# Side-chain changes in an antibody Fv modelled against a DUF497 protein

The starting design was an antibody Fv that sat with both chains against the strands and loops of a protein containing the DUF497 domain. All structures and outcomes were computed rather than measured, with the effect of each change inferred from the predicted interface. Residues were numbered sequentially along each chain, not by an antibody scheme.

Target: MGILGVRYFMPIEFDAVKNAINVAKHGVDFKVVDAFEWDTAVVVEDTRREYGETRLIALGYIGDRLHVLAFTIRDGNIRPISLRKANSREIRRYAEA

Starting design: VH: EVQLVQSGAEVKKPGSSVKVSCKASGGTFSTSVISWVRQAPGQGLEWMGGIVIIFGATNYAQKFQGRVTITADESTSTAYMELSSLRSEDTAVYYCARYGRGEDADVSWGQGTLVTVSS VL: NFMLTQPHSVSESPGKTVTISCTRSSGNIRLKYVYWYQQRPGSAPTTVIYRGNNRSSGVPDRFSGSIDSSSNSASLTISGLKTEDEADYYCQSLDIILNVRVFGGGTKLTVL

Structure prediction before any mutation:
């Protein structure tokens, strides 16, 4: 019980198949979401498509590099959908919103 | 060391607006979040809103939605908070706070700006 | 949004240890997103603890932050209490989804 009390962020659950696809496509493992800096991030709803569930996009740092995290929330857990390094167009598009 | 210097005290009439500035020096402004927090006489700290500088993205407490506007100018490392339709209840000290990252992750506070709203 | 509840006041004698609690009303409290601020009368707040257990520059190691998941609370612990520690203390946390910051009501620490 004491060890569980030192957990620093919302629990993360991810689909192993989705993680493998993300690694193959973007070279980024969903495990690094544990280091995502939410306190300087921005979160918006992803309205690019009709998903049947609410999907969220976060822009924020992992280490010294901005990342784009697509995710959903289920039962208090962050469920990553995709994770990659941000590009300048994405940064600019978000700043213009 | 990051330092935040705010604009001077203001006396305003009900129904008017106030714009408070917060100039940062030291650290990296672009990767910062600037929050605005107020404190009415004898009361606690109340978060009003903030801006994630690199994205220009703002969020506001529901209580202030529609009356508060937060902006920033990266060229001068200055954030601004404008509160409109002022009421006597808006009399407070207004603080800016800067949240950074990495070596600059500590939180710095401005000295505060007293805004008095009186008829 | 969630609320953060602090005791209105606490008191303790010099040299002793005091703990100030900060209980989150809904959702899980997370150490990394907990901040503690000190405010002396007539002064701006200053930071004591940022991101749960990092001491601000110049803050002595007798100040520490922790959480207790079972009570859904964070704590600021001040050991070796000194009269100069007498102040108001505020906790603050981040709502990740809404990008809003929530402050506790504050705790007046008296050192007798």
């Amino acid at each position: 019980m004491g060890i569980l009390g030192v957990r620093y962020f919302m629990p993360i659950e991810f689909d192993a198949v989705k993680n493998a696809i993300n690694v193959a496509k973007h070279g980024v493992d969903f495990k690094v979401v544990d280091a995502f800096e939410w306190d300087t991030a921005v979160v918006v709803e992803d309205t690019r498509r009709e998903y049947g569930e609410t999907r969220l996009i976060a822009l924020g740092y992992i280490g010294d590099r901005l990342h784009v995290l697509a995710f959903t929330i289920r039962d208090g857990n962050i469920r990553p959908i995709s994770l990659r390094k941000a590009n300048s167009r994405e940064i600019r598009r978000y700043a213009e919103a | 060391e990051v330092q935040l210097v705010q604009s001077g005290a203001e006396v305003k009439k009900p129904g008017s607006s106030v714009k408070v500035s917060c100039k940062a020096s030291g650290g990296t402004f672009s990767t910062s979040v600037i929050s605005w927090v107020r404190q009415a006489p004898g009361q606690g700290l109340e978060w009003m809103g903030g801006i994630v500088i690199i994205f220009g993205a703002t969020n506001y407490a529901q209580k202030f939605q529609g009356r508060v506007t937060i902006t920033a100018d990266e060229s001068t490392s200055t954030a601004y908070m404008e509160l409109s339709s002022l009421r006597s209840e808006d009399t407070a000290v207004y603080y800016c706070a800067r949240y950074g990252r990495g070596e600059d992750a500590d939180v710095s506070w401005g000295q505060g700006t007293l805004v008095t709203v009186s008829s | 949004n969630f609320m953060l509840t602090q005791p209105h006041s606490v008191s303790e004698s010099p040299g002793k240890t005091v703990t100030i609690s900060c209980t989150r009303s809904s959702g899980n409290i997370r150490l990394k997103y907990v901040y503690w601020y000190q405010q002396r009368p007539g002064s701006a707040p200053t930071t004591v603890i940022y991101r749960g257990n990092n001491r601000s520059s110049g803050v002595p190691d007798r100040f520490s932050g922790s959480i207790d998941s079972s009570s859904n609370s964070a704590s600021l612990t001040i050991s070796g209490l000194k009269t100069e520690d007498e102040a108001d203390y505020y906790c603050q946390s981040l709502d990740i989804i809404l990008n809003v910051r929530v402050f506790g009501g504050g705790t007046k620490l008296t050192v007798l």

Heavy-chain F55 lay on a hydrophobic patch formed by target V42, L59, L66, I91 and Y94, while heavy-chain R101 formed salt bridges with target E37 and D64. Both chains converged on the target's W38–V43 segment, where heavy-chain V33 met T40 and light-chain Y35, R51, L94 and R101 surrounded D39. The first light-chain loop also reached target Y8, F9 and M10.

1. Light-chain R51G decreased predicted affinity, and the starting design remained the parent. The arginine, in CDR-L2, had formed a salt bridge with target D39. Glycine removed both charge and bulk and may have loosened the loop, but the mutant could not be placed reliably enough to distinguish these effects.

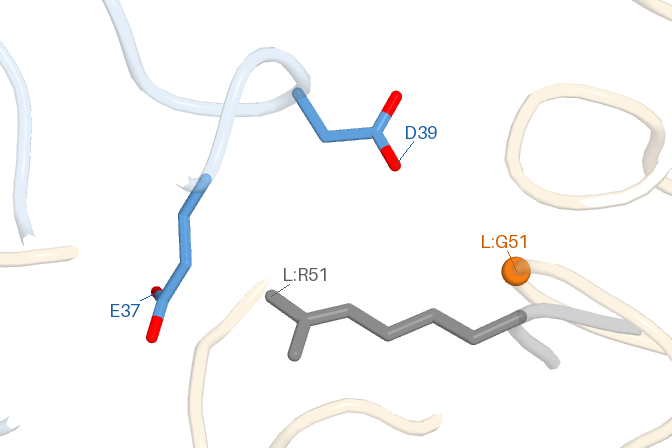
Light-chain R51G beside target E37 and D39, with the old side chain in gray, the new residue in orange and the target in blue. Only one of the repeated predictions is pictured each time, with dashes for its possible hydrogen bonds; the description keeps to bonds found in a majority of the models.

2. Light-chain N99I was expected to hurt binding and was not kept. In CDR-L3, the asparagine had hydrogen-bonded to the backbone of target A41 and V43 and rested against V42. The mutant's position was uncertain, but a branched, nonpolar side chain may have fitted poorly against these polar backbone groups.

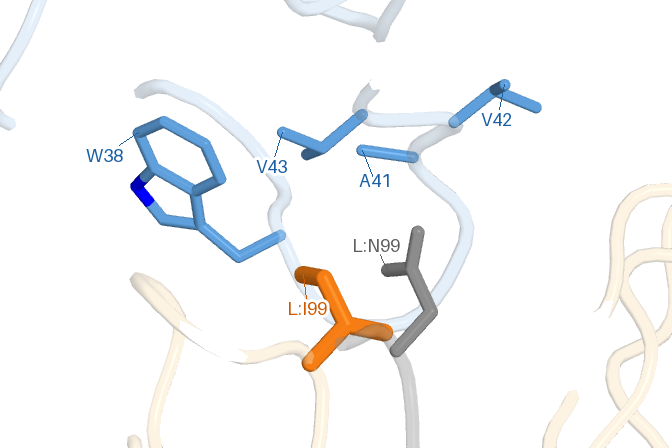
Light-chain N99I with target W38, A41, V42 and V43.

3. Heavy-chain V33A greatly increased predicted affinity, and this mutant became the parent. Alanine preserved the contact between CDR-H1 and target T40. Heavy-chain V52 now also touched T40, and heavy-chain Y99 and light-chain Y35 settled against target D39. Meanwhile, light-chain L94 left D39, and light-chain N99 lost its bond to target A41. The smaller side chain plausibly let this target loop seat better between the chains.

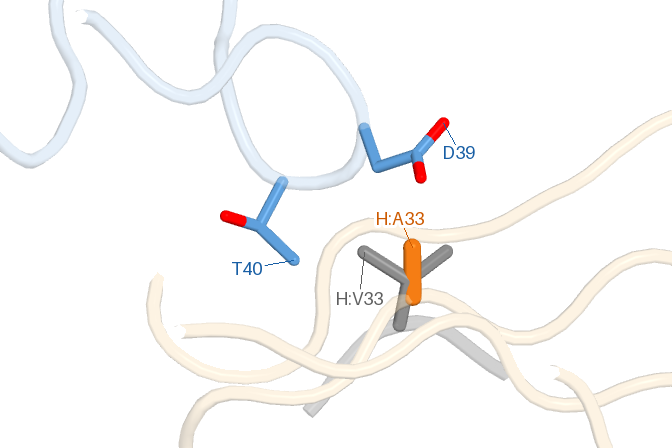
Heavy-chain V33A with target D39 and T40.

4. With heavy-chain A33K, predicted affinity decreased sharply, so alanine stayed. No dependable arrangement of the complex emerged. Where a methyl group had met target T40, a long, charged lysine probably lacked room, despite the acidic target D39 nearby.

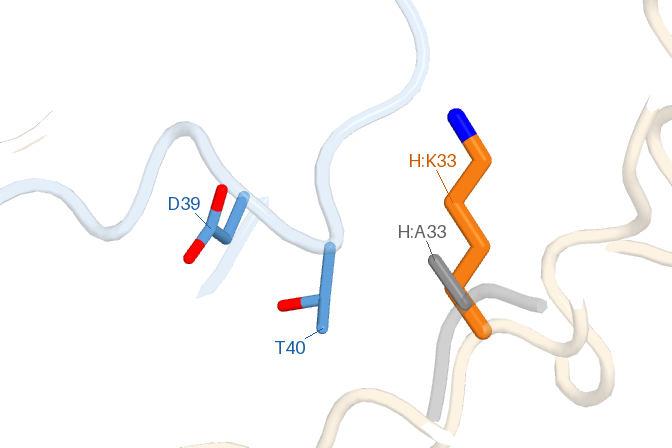
Heavy-chain A33K with target D39 and T40.

5. Light-chain R30Q left predicted affinity about the same and was not adopted. In the parent, this CDR-L1 arginine hydrogen-bonded to the backbone of target G76. Glutamine kept that bond and added contact with target P11, suggesting that the positive charge was dispensable.

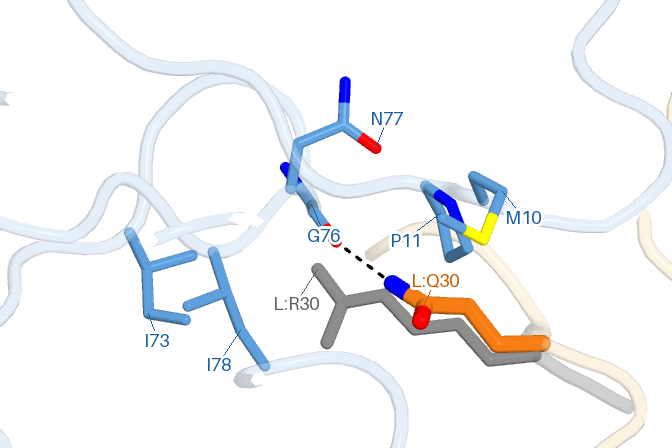
Light-chain R30Q among target residues including M10, P11 and G76.

6. Light-chain L31I was expected neither to help nor to hurt, and the parent stood. Leucine in CDR-L1 had rested on target Y8, whereas isoleucine reached both Y8 and F9. The two isomers offered similar hydrophobic surfaces, and the extra contact brought no evident advantage.

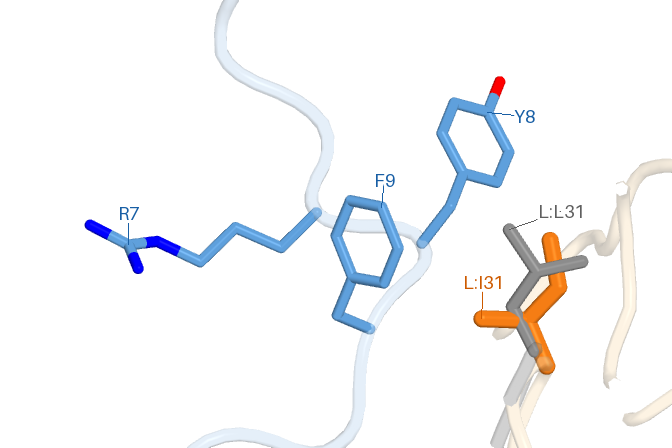
Light-chain L31I with target R7, Y8 and F9.

7. Light-chain I97W caused a large decrease in predicted affinity and was discarded. The CDR-L3 isoleucine had nestled against L56 and I73 on the target's strands. The mutant had no trustworthy placement, but its broad, rigid indole ring was probably too large for a site that accommodated a compact aliphatic group.

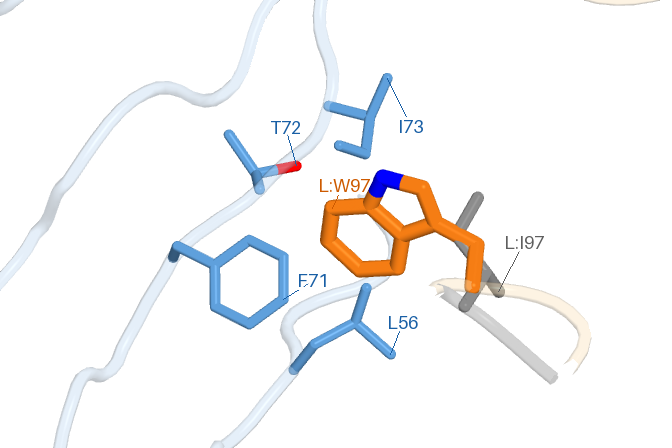
Light-chain I97W laid onto the parent's pose, with target L56, F71, T72 and I73.

8. Heavy-chain V52W was expected to hurt binding, and valine was retained. In CDR-H2, tryptophan kept valine's contacts with target T40 and V42 and added hydrogen bonds to the backbone of target D39 and A41. However, heavy-chain A57 lost contact with target V42. The cost of accommodating the ring may have outweighed the new bonds.

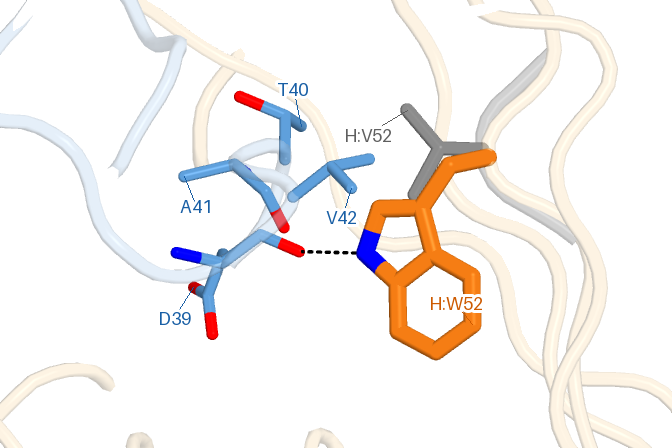
Heavy-chain V52W with target D39, T40, A41 and V42.

9. After light-chain L31E, predicted affinity was essentially unchanged, and leucine stayed. Glutamate gave up the contact with target Y8 and found no lasting partner, while light-chain N28 gained a hydrogen bond to target N77. Either the leucine contact contributed little or the new bond compensated for it.

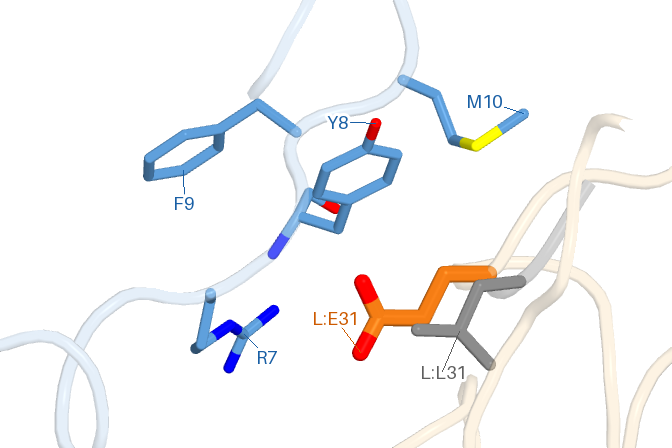
Light-chain L31E with target R7, Y8, F9 and M10.

10. Light-chain R51F made no appreciable difference to predicted affinity and was not carried forward. The salt bridge to target D39 gave way to a glancing contact, and light-chain I96 gained contact with target M10. Compared with the glycine mutant, this suggested that bulk mattered more than charge here, although the two changes were made in different parents.

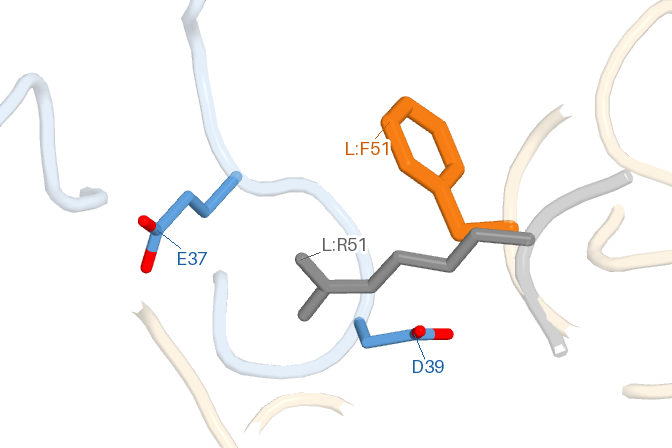
Light-chain R51F with target E37 and D39.

11. Light-chain K32N increased predicted affinity and joined heavy-chain V33A in the parent. The CDR-L1 lysine had hydrogen-bonded to the backbone of target D34, whereas asparagine only grazed target Y8 and M10. The Fv shifted on the target. Light-chain R30 exchanged its bond to target G76 for a backbone hydrogen bond to Y8, and light-chain L31 settled against target P11 and I73. Heavy-chain Y99 lost contact with target D39, and light-chain Y33 lost a hydrogen bond to target W38. The benefit probably came from this reseating, since asparagine itself did little at the interface.

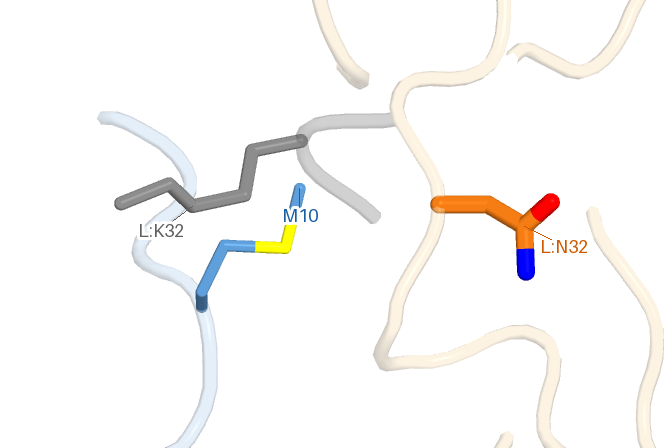
Light-chain K32N near target M10, with the old binder laid onto the new pose.

12. With light-chain I96M, predicted affinity held steady, and the parent was retained. The CDR-L3 isoleucine had touched target M10 and W38. Methionine kept W38 and traded M10 for target I78, apparently an even exchange of hydrophobic contacts.

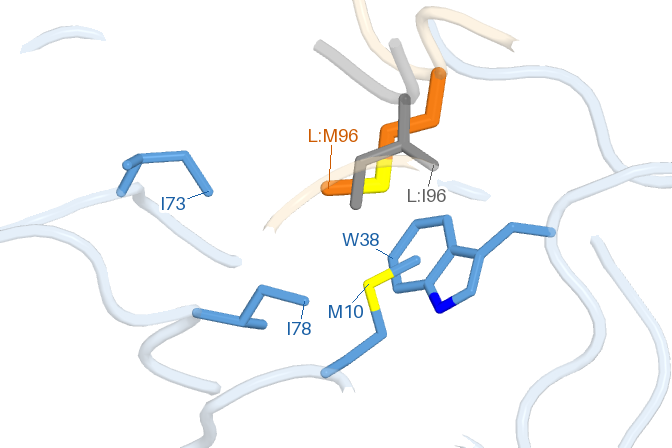
Light-chain I96M with target M10, W38, I73 and I78.

13. Light-chain R30G was expected to have little effect on binding and was not kept. The contact with target P11 disappeared, as did a bond from light-chain Y33 to the backbone of target W38. The hydrogen bond to target Y8 survived, as it used the binder's backbone, which may explain why the side chain was expendable.

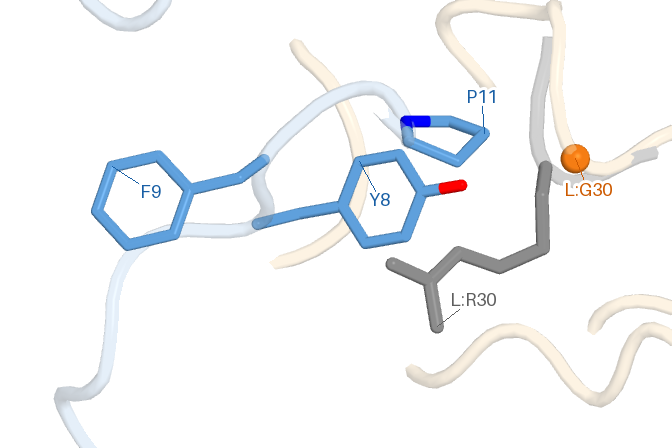
Light-chain R30G with target Y8, F9 and P11.

14. Light-chain N99G gave about the same predicted affinity as the parent, which stayed in place. Glycine lost the bond to the backbone of target V43, and light-chain I97 left target I73. Elsewhere, light-chain R30 bonded to the backbone of target F9, and light-chain L31 reached target G76 and N77. The earlier isoleucine penalty may therefore have reflected poor fit more than lost hydrogen bonds, though the parent had since changed.

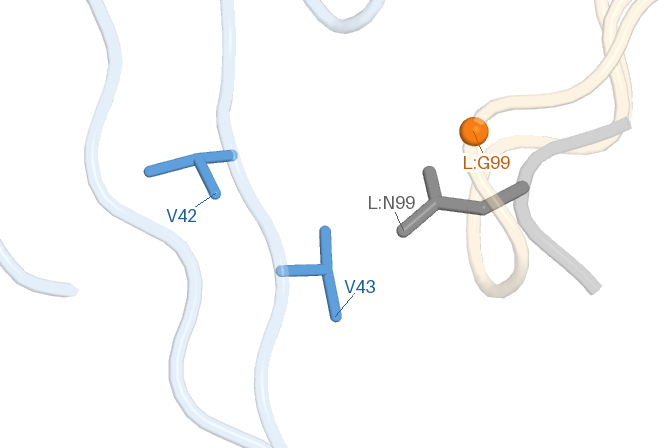
Light-chain N99G with target V42 and V43.

15. Light-chain R55E was neutral for predicted affinity and was not adopted. Neither side chain at this CDR-L2 position engaged the target consistently, so the reversed charge presumably had little to act on.

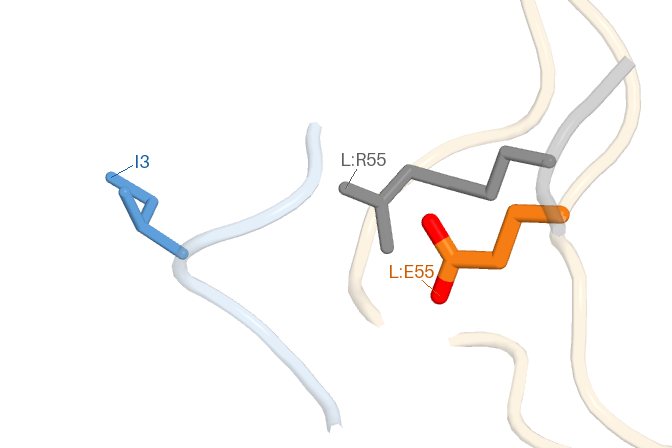
Light-chain R55E with target I3.

16. Heavy-chain V52I was expected to leave binding much as it was, and valine stayed. Isoleucine maintained the contact with target T40 and extended it to A41. The site appeared to tolerate one extra carbon more readily than it had the tryptophan ring.

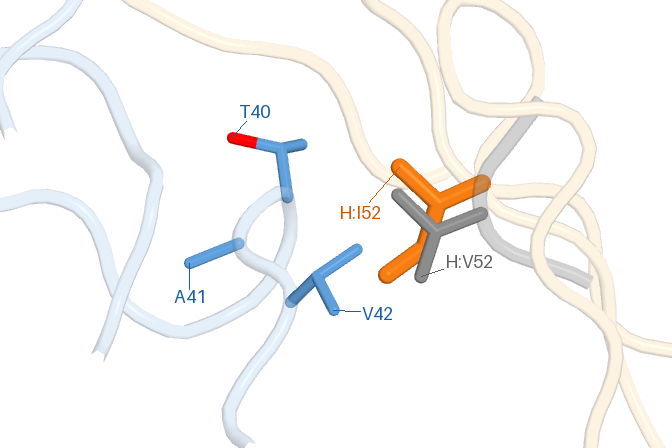
Heavy-chain V52I with target T40, A41 and V42.

17. Light-chain L31I, now made beside light-chain N32, again left predicted affinity about level and was not kept. Leucine had lain against target P11, I73 and I78, and isoleucine retained P11 and I73. The precise shape of this side chain seemed unimportant in either pose.

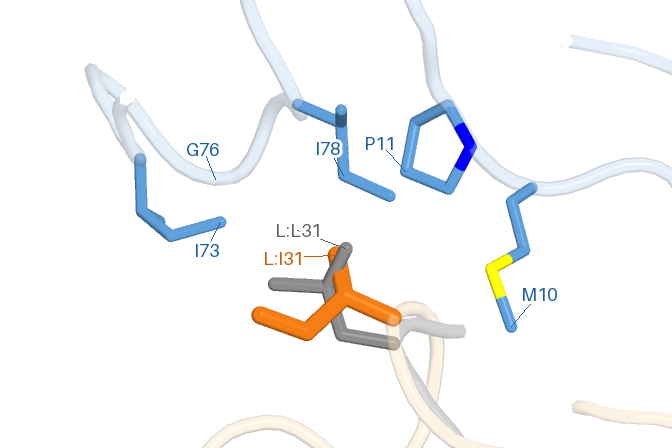
Light-chain L31I among target residues including P11, I73 and I78.

The best design overall was heavy-chain V33A/light-chain K32N. Its predicted affinity was far above that of the starting design, and its interface was modelled with confidence.

Final design: VH: EVQLVQSGAEVKKPGSSVKVSCKASGGTFSTSAISWVRQAPGQGLEWMGGIVIIFGATNYAQKFQGRVTITADESTSTAYMELSSLRSEDTAVYYCARYGRGEDADVSWGQGTLVTVSS VL: NFMLTQPHSVSESPGKTVTISCTRSSGNIRLNYVYWYQQRPGSAPTTVIYRGNNRSSGVPDRFSGSIDSSSNSASLTISGLKTEDEADYYCQSLDIILNVRVFGGGTKLTVL

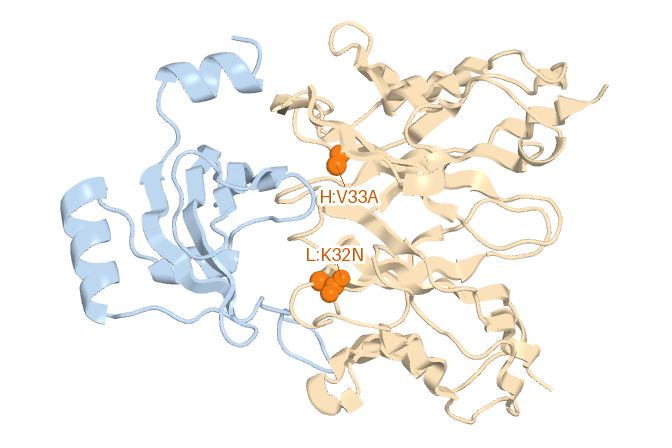
The final complex, with the target in pale blue, the binder in pale orange and the side chains of heavy-chain A33 and light-chain N32 as orange spheres.

Taken together, the predictions favored a binder that fitted closely around target W38–V43 without crowding it. This meant a small residue at heavy-chain 33, valine or isoleucine at heavy-chain 52, and the compact light-chain I97 against target L56, F71 and I73. Asparagine was preferred to lysine at light-chain 32, apparently for its effect on how CDR-L1 sat. Beside target D39, light-chain 51 accepted a large side chain, whether charged or aromatic.

The final model also placed the aromatic heavy-chain F55 on the target's hydrophobic patch, the basic heavy-chain R101 against target E37, and light-chain Y33 and Y35 along target W38 and D39, although none of these binder positions was varied. Light-chain 30, 31, 55 and 96 tolerated the changes tried. The predictions argued against lysine at heavy-chain 33, tryptophan at heavy-chain 52 or light-chain 97, isoleucine at light-chain 99 and glycine at light-chain 51, and they generally favored a suitable side-chain size over additional contacts.